# Shaping a minibinder for a DUF3617 protein

Target, a DUF3617 domain-containing protein from Roseateles, or possibly one domain of it: MLQLRSIRPSVLPAALSLTLFAGACSAAPILEVNPGLWTSDSEIWINGQSIKPGVQALRSKLRSRLTDAQKAEMDRQQAAEKQACLSPQQAKIDLAAYLESALSGSGPWKCELSGIKMNTSEATGKYICRTGGGGLTQGSFAATYGPSSYRIELKGRGNAVDGRNGNAVGAEEVDQRMLSTGRWLGSSC

Starting design, a 63-residue minibinder: MSEELFKFFLKLNKLLDKILKFGFGAKDAFKEIDKLIDDFVEKYGKDAFKDLESDLKIFKKNQ

Here is the predicted structure of the unmutated complex.
Amino acid sequence: MLQLRSIRPSVLPAALSLTLFAGACSAAPILEVNPGLWTSDSEIWINGQSIKPGVQALRSKLRSRLTDAQKAEMDRQQAAEKQACLSPQQAKIDLAAYLESALSGSGPWKCELSGIKMNTSEATGKYICRTGGGGLTQGSFAATYGPSSYRIELKGRGNAVDGRNGNAVGAEEVDQRMLSTGRWLGSSC
Amino acid sequence: MSEELFKFFLKLNKLLDKILKFGFGAKDAFKEIDKLIDDFVEKYGKDAFKDLESDLKIFKKNQ
């Protein structure tokens, strides 16, 4: 039985080659970037208005009440939040999984990507996110990237939900835009 | 700033960073901020919060 497995040498190499070639063409979603220290920045617009100035104004007012030692601690926290150290394993990025996780966040959203078109320098696609309580957000993403930089833009329209239970809060929908950029700073963390 | 109020500020600052990073969770982060404030007032009283209260009201009004 084991010696009579009908595997013809000439057919098996050709079939295996065709299978591997077809699989390789359809399964190249892994993005490779430089390992090491990265910095990132992001901005979010709700109905065309950036939320960043309001966050920065509150942050500035709170900072004015701090001692010099407290300011130094706050600065260390903020620097650490903007930087990430990527190991060689972490520098091999499943972009679809990364985007699904980023869109879902820590809240009640469950997100799916579709229509993904991707190569070594760019990707586009669509997303839809839902909650069990009537939350719906959908839109598109566009990313450009290389070994030392990335730019990811998401655009969408959806409604707000209660972060604890996922129930929609009102019927109003808002336009949302997010821009995330990253740059490689060097091989040492 | 007192040590307790500074610890509250550091937690608030992380939630503000979360708002800036995670897009569609921004409104959820505002509700987390409201809970953080309520928990602080419950534990330490309104007087411990009074110096910060007006600044937070201005921030919420401008959103």

The site includes a helical stretch of the target, with hydrophobic Val55, Leu58, Leu62 and Leu66 among charged Arg59, Lys61 and Arg65. It also takes in Leu103, strand residues such as Tyr127 and Met178, and loops around Ser106 and Gly163. The binder meets it with three helices and the loop after helix 1.

Every structure and binding outcome here is computed, not measured. Each round is compared with the parent, the best design up to that point.

## The helical face and the binder's loop

Problem 1: Would L56V give a better predicted binder than the parent?

Solution: Yes, far better, and it becomes the parent. In binder helix 3, Leu56 rests against the target's Leu58, which the shorter valine only grazes. The binder's Phe24 also gains the target's Met178. The smaller side chain may let the binder settle, but the contacts hardly explain so large a gain.

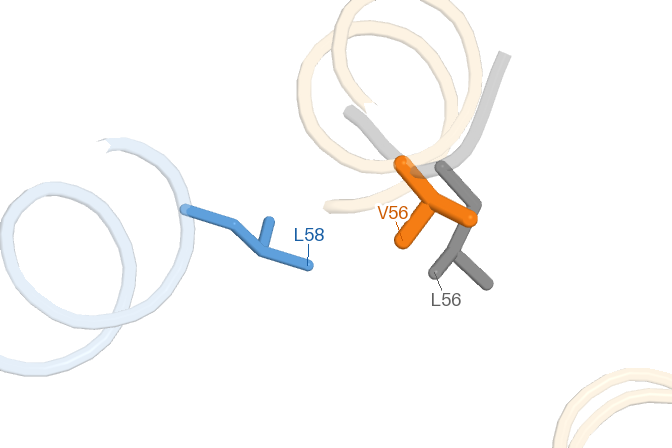
L56V beside the target's Leu58, with the old side chain gray, the new one orange and target residues blue. Throughout, dashed lines are the polar contacts of just the one model drawn; the discussion ignores those that don't recur across predictions.

Problem 2: After F22D, how well is the binder expected to bind?

Solution: About as well as before, so the parent stays. Phe22, in the binder's loop, nestles among the target's Leu103, Ile152, Leu154 and Met178. Aspartate, poorly suited to such greasy surroundings, gives them up. The binder shifts, and its residues 19 to 22 form new backbone hydrogen bonds with the target's Ser40 and Ser42, which may offset the lost packing.

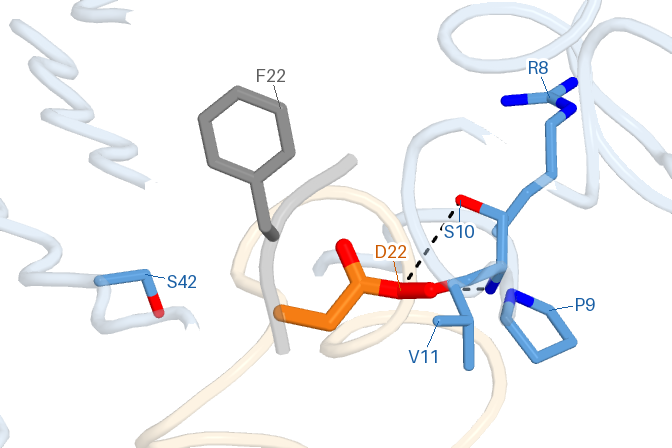
F22D, with the old binder laid onto the new pose, near the target's Arg8, Pro9, Ser10, Val11 and Ser42.

Problem 3: Is predicted binding worse or better with L20E?

Solution: Worse, and the change is dropped. Leu20, in binder helix 1, covers the target's Ile51, Lys52 and Val55. Glutamate keeps Val55 and a backbone hydrogen bond to Ser42, and adds a salt bridge to the target's Arg59, but loses Ile51 and Lys52. The charge pair apparently cannot repay the hydrophobic contact.

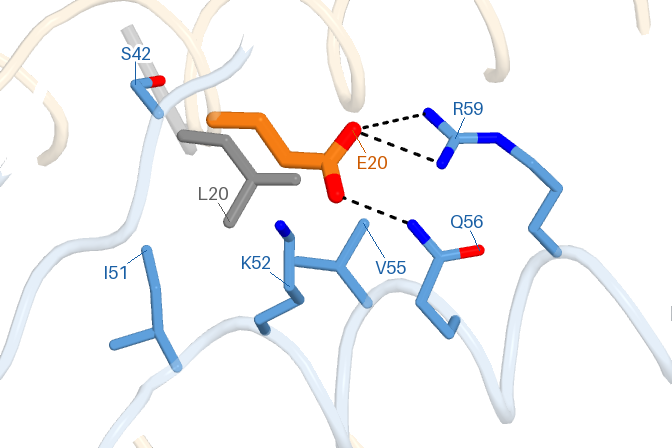
L20E among the target's Ser42, Ile51, Lys52, Val55 and Arg59.

## Helix 2 and the flanks of the site

Problem 4: Is K27E predicted to be a help, a hindrance or neither?

Solution: A help, and it is carried forward. In binder helix 2, Lys27 brushes the target's Ala160, while glutamate brushes Val161, Asp162 and Gly163. Elsewhere, the binder's Asn13 gains the target's Gln78, and its Leu52 loses the target's Leu62. With no new salt bridge, the cause is unclear.

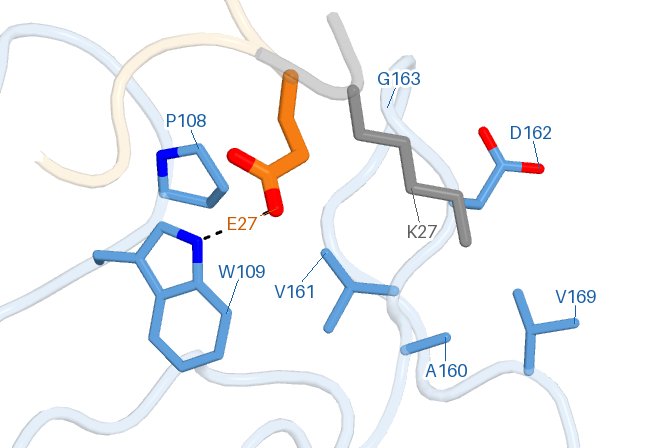
K27E beside the target's Trp109 and its loop from Ala160 to Gly163.

Problem 5: Would N13H/F24Y/K31F improve predicted binding?

Solution: No, it comes out far worse and is discarded. The binder's Phe24 lies among the target's Leu103, Trp109, Tyr127, Cys129 and Met178; tyrosine merely skims Trp109, and the pose moves. The binder's His13 still hydrogen-bonds to the target's Arg59, and position 31 stays peripheral. A hydroxyl may fit this largely nonpolar pocket badly, though the changes cannot be separated.

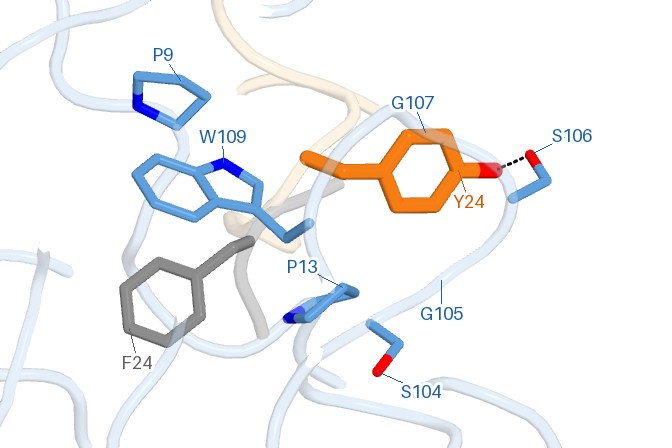
F24Y near the target's Ser104, Gly105, Ser106, Gly107 and Trp109.

Problem 6: How well should the binder bind after Q63V?

Solution: Far less well in the prediction, so the parent stands. The binder's terminal Gln63 lightly touches the target's Ile51, Gly54 and Val55, while valine holds no lasting contact. The pose shifts, and the binder's Phe22 leaves the target's Leu103, Ile152 and Leu154. Why such a marginal residue has this reach is unexplained.

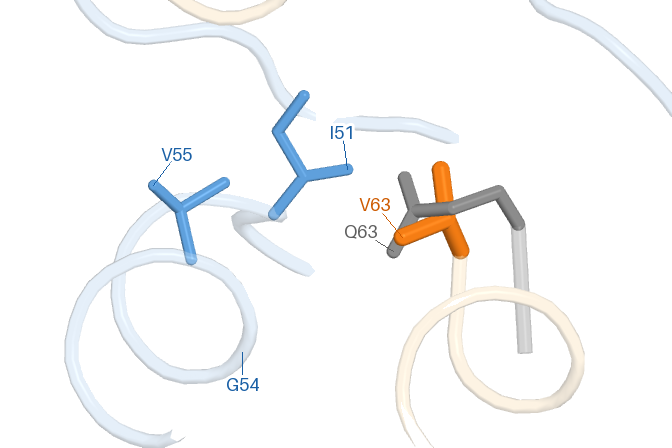
Q63V near the target's Ile51, Gly54 and Val55.

## The helical face and the hydrophobic pockets

Problem 7: Does F59M make modelled binding worse or better?

Solution: Far worse, and Phe59 stays. In binder helix 3, both side chains lie on the target's Gly54, Val55 and Leu58. A flat ring may cover the space over glycine better than flexible methionine. The salt bridge to the target's Arg65 also passes from the binder's Asp55 to its Asp51.

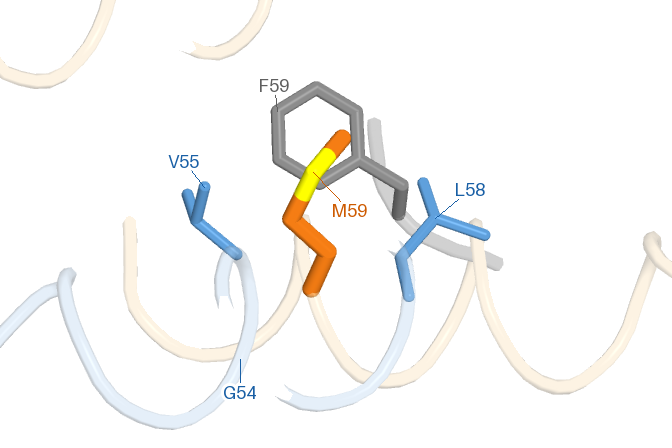
F59M against the target's Gly54, Val55 and Leu58.

Problem 8: What is the computed verdict on L20H/F22M/F30A?

Solution: A large hindrance, and the set is dropped. No reliable bound arrangement emerges. The binder's Leu20 and Phe22 both meet hydrophobic target surface, whereas Phe30 has no regular target contact and may support the fold. Any of these changes could be responsible.

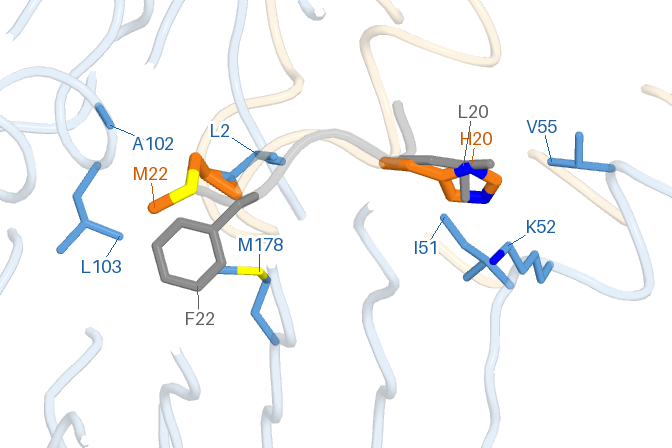
F22M and L20H near the target's Ile51, Lys52, Val55, Leu103 and Met178.

Problem 9: Would F6E/F22T/E27N give a better predicted binder?

Solution: No, a far worse one, whose placement is uncertain, so the parent remains. Phe6, in binder helix 1, normally leans on the target's Leu66, Gln70 and Glu73, where glutamate could meet a like charge. The binder also loses its Phe22 ring and Glu27 charge, so no single change can be blamed.

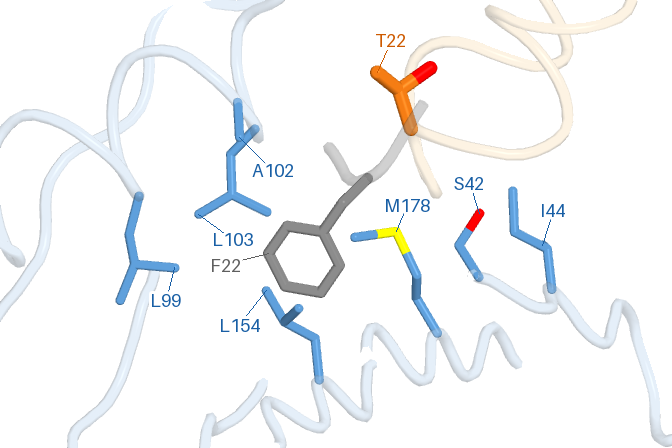
F22T near the target's Ile44, Leu99, Leu103, Leu154 and Met178.

Problem 10: After L52Y, how does predicted binding compare?

Solution: It is far weaker, and Leu52 stays. In binder helix 3, leucine sits against the target's Arg65, and tyrosine reaches Leu62 as well. But the binder moves, pulling its Phe22 off the target's Leu103, Ile152 and Leu154. The extra bulk may buy local contact at the expense of the overall fit.

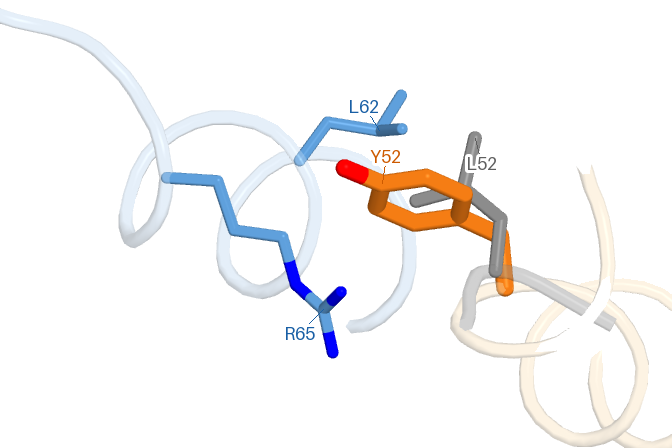
L52Y, with the old binder laid onto the new pose, beside the target's Leu62 and Arg65.

## Polar edges and helix 1

Problem 11: Is modelled binding worse or better with E27P?

Solution: Neither, and the parent is kept. Early in binder helix 2, proline rests on the target's Val161, which glutamate only brushes, and the binder's Lys18 gains a hydrogen bond to the target's Ser106. Since uncharged proline does about as well, the benefit in round 4 may come from removing lysine.

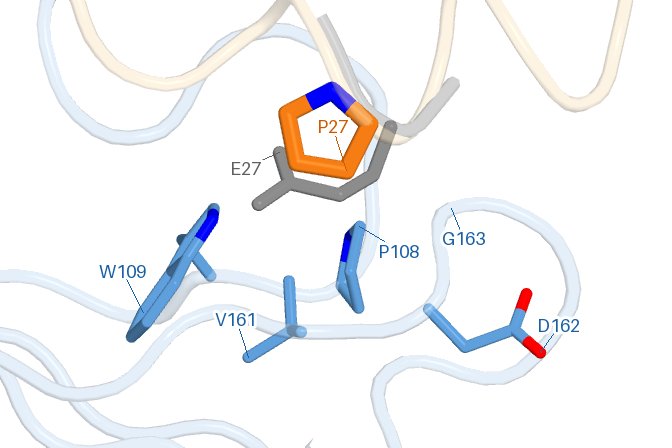
E27P beside the target's Pro108, Trp109, Val161, Asp162 and Gly163.

Problem 12: Is D55Q expected to help, hinder or do neither?

Solution: It hinders greatly and is dropped. Asp55, in binder helix 3, touches the target's Lys61 and forms a salt bridge with Arg65. Neutral glutamine touches Leu58 and Lys61 but loses the bridge, and the binder's Asp51 loses its backbone hydrogen bond to Arg65. This positive patch seems to prefer an acid.

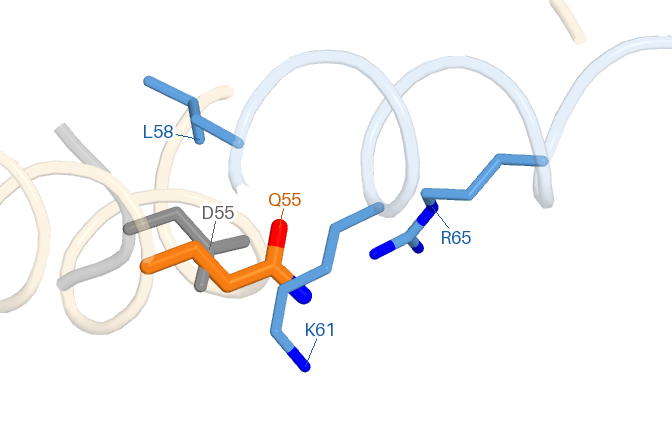
D55Q beside the target's Leu58, Lys61 and Arg65.

Problem 13: Would F6N make a stronger predicted binder?

Solution: No, a far weaker one, so Phe6 stays. With small, polar asparagine replacing the ring on the target's Leu66, Gln70 and Glu73, the binder has no dependable placement. Losing this ring is damaging by itself, which suggests it could also account for round 9.

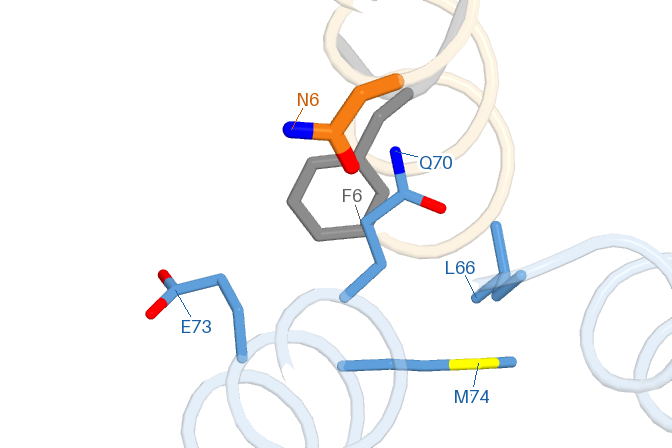
F6N near the target's Leu66, Gln70, Glu73 and Met74.

Problem 14: After M1W/L20M/G23Y, how well is the binder expected to bind?

Solution: Far less well, and none of them is kept. The binder's Trp1 gives up methionine's hold on the target's Arg65, Leu66 and Gln70, and its Met20 loses the target's Ile51. In the binder's loop, Tyr23 loses glycine's faint contact with the target's Ala102 and Leu103, and Phe22 also leaves Leu103. Crowding is plausible, but no change is isolated.

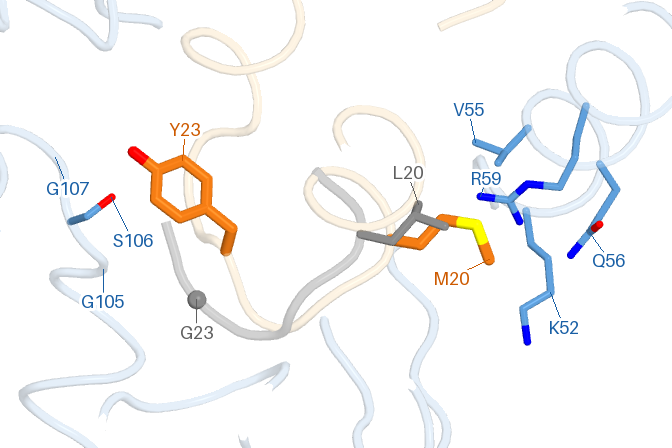
L20M and G23Y near the target's Lys52, Val55, Arg59 and Ser106.

Problem 15: Is predicted binding worse or better with G25S/D28E/N62S?

Solution: Better, and this becomes the parent. In binder helix 2, Asp28 only grazes the target's Ser106 and Gly163, while the longer glutamate hydrogen-bonds to Ser106 and the backbone of Gly107. The binder's Ser25 stays clear of the target, and its Ser62 newly brushes the target's Gly54. The added reach is a plausible cause, though the credit belongs to the set.

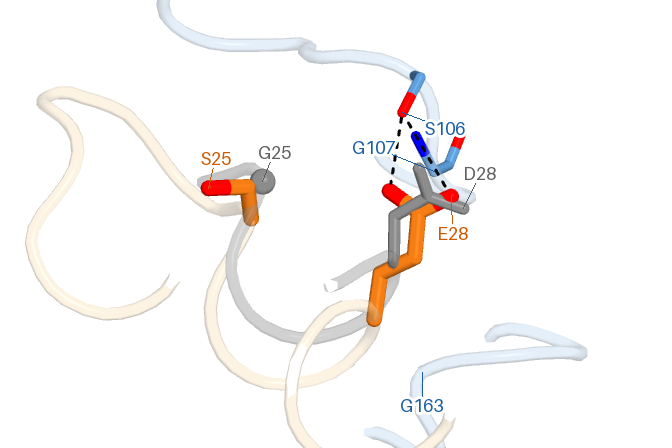
D28E and G25S near the target's Ser106, Gly107 and Gly163.

Problem 16: What is the computed verdict on M1L/L16E/D17H?

Solution: A large hindrance, with no trustworthy pose, so the parent stands. In the parent, Leu16 lies on the target's Val55 and Leu58, Asp17 pairs with the target's Arg59, and Met1 meets its Arg65 and Leu66. Putting charge on a hydrophobic patch while removing a salt bridge could well be costly, but each change's share is unknown.

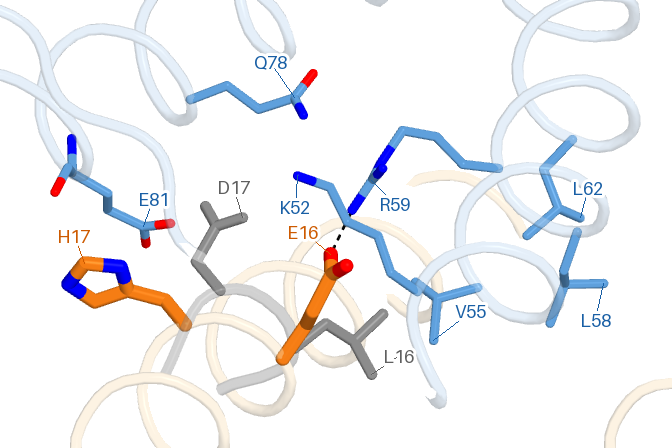
L16E and D17H near the target's Val55, Leu58, Arg59 and Leu62.

## What this target asks of a binder

The best design comes from round 15. It carries G25S/K27E/D28E/L56V/N62S and is predicted to bind far better than the start.

Its sequence: MSEELFKFFLKLNKLLDKILKFGFSAEEAFKEIDKLIDDFVEKYGKDAFKDLESDVKIFKKSQ

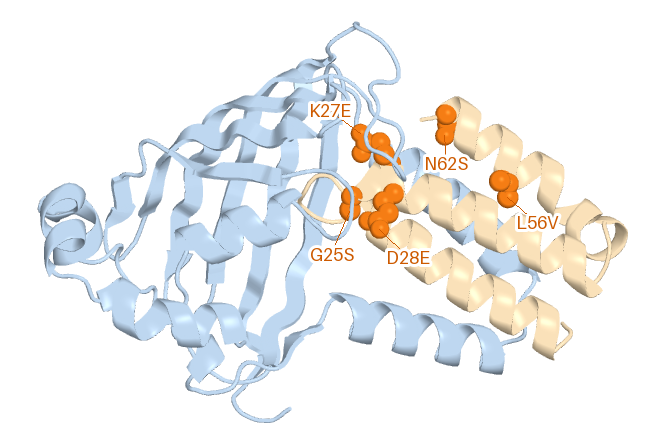
The final complex, with the target pale blue, the binder pale orange and the side chains that differ from the start as orange spheres.

The predictions favor hydrophobic cover along the target's helical face: binder Phe6 over Leu66, Leu20 over Ile51 and Val55, and Phe59 over Gly54 and Leu58. Leu16 shares that face, and Phe24 fills the pocket by Trp109 and Tyr127, though both are changed only alongside others. Phe22 occupies the patch by Ile152 and Met178, yet aspartate matches it in a different pose.

At the edges, they favor acids: binder Asp55 near the target's Lys61 and Arg65, although Asp51 holds the salt bridge in the final model, and, less certainly, Asp17 by Arg59 and Glu28 by Ser106. Binder position 27 does better with glutamate or proline than with lysine, and position 56 with valine than with leucine.

They disfavor polar replacements at binder positions 6 and 20, methionine at 59, tyrosine at 52, glutamine at 55 and valine at 63. Above all, they warn against gaining one local contact while unseating the packing elsewhere.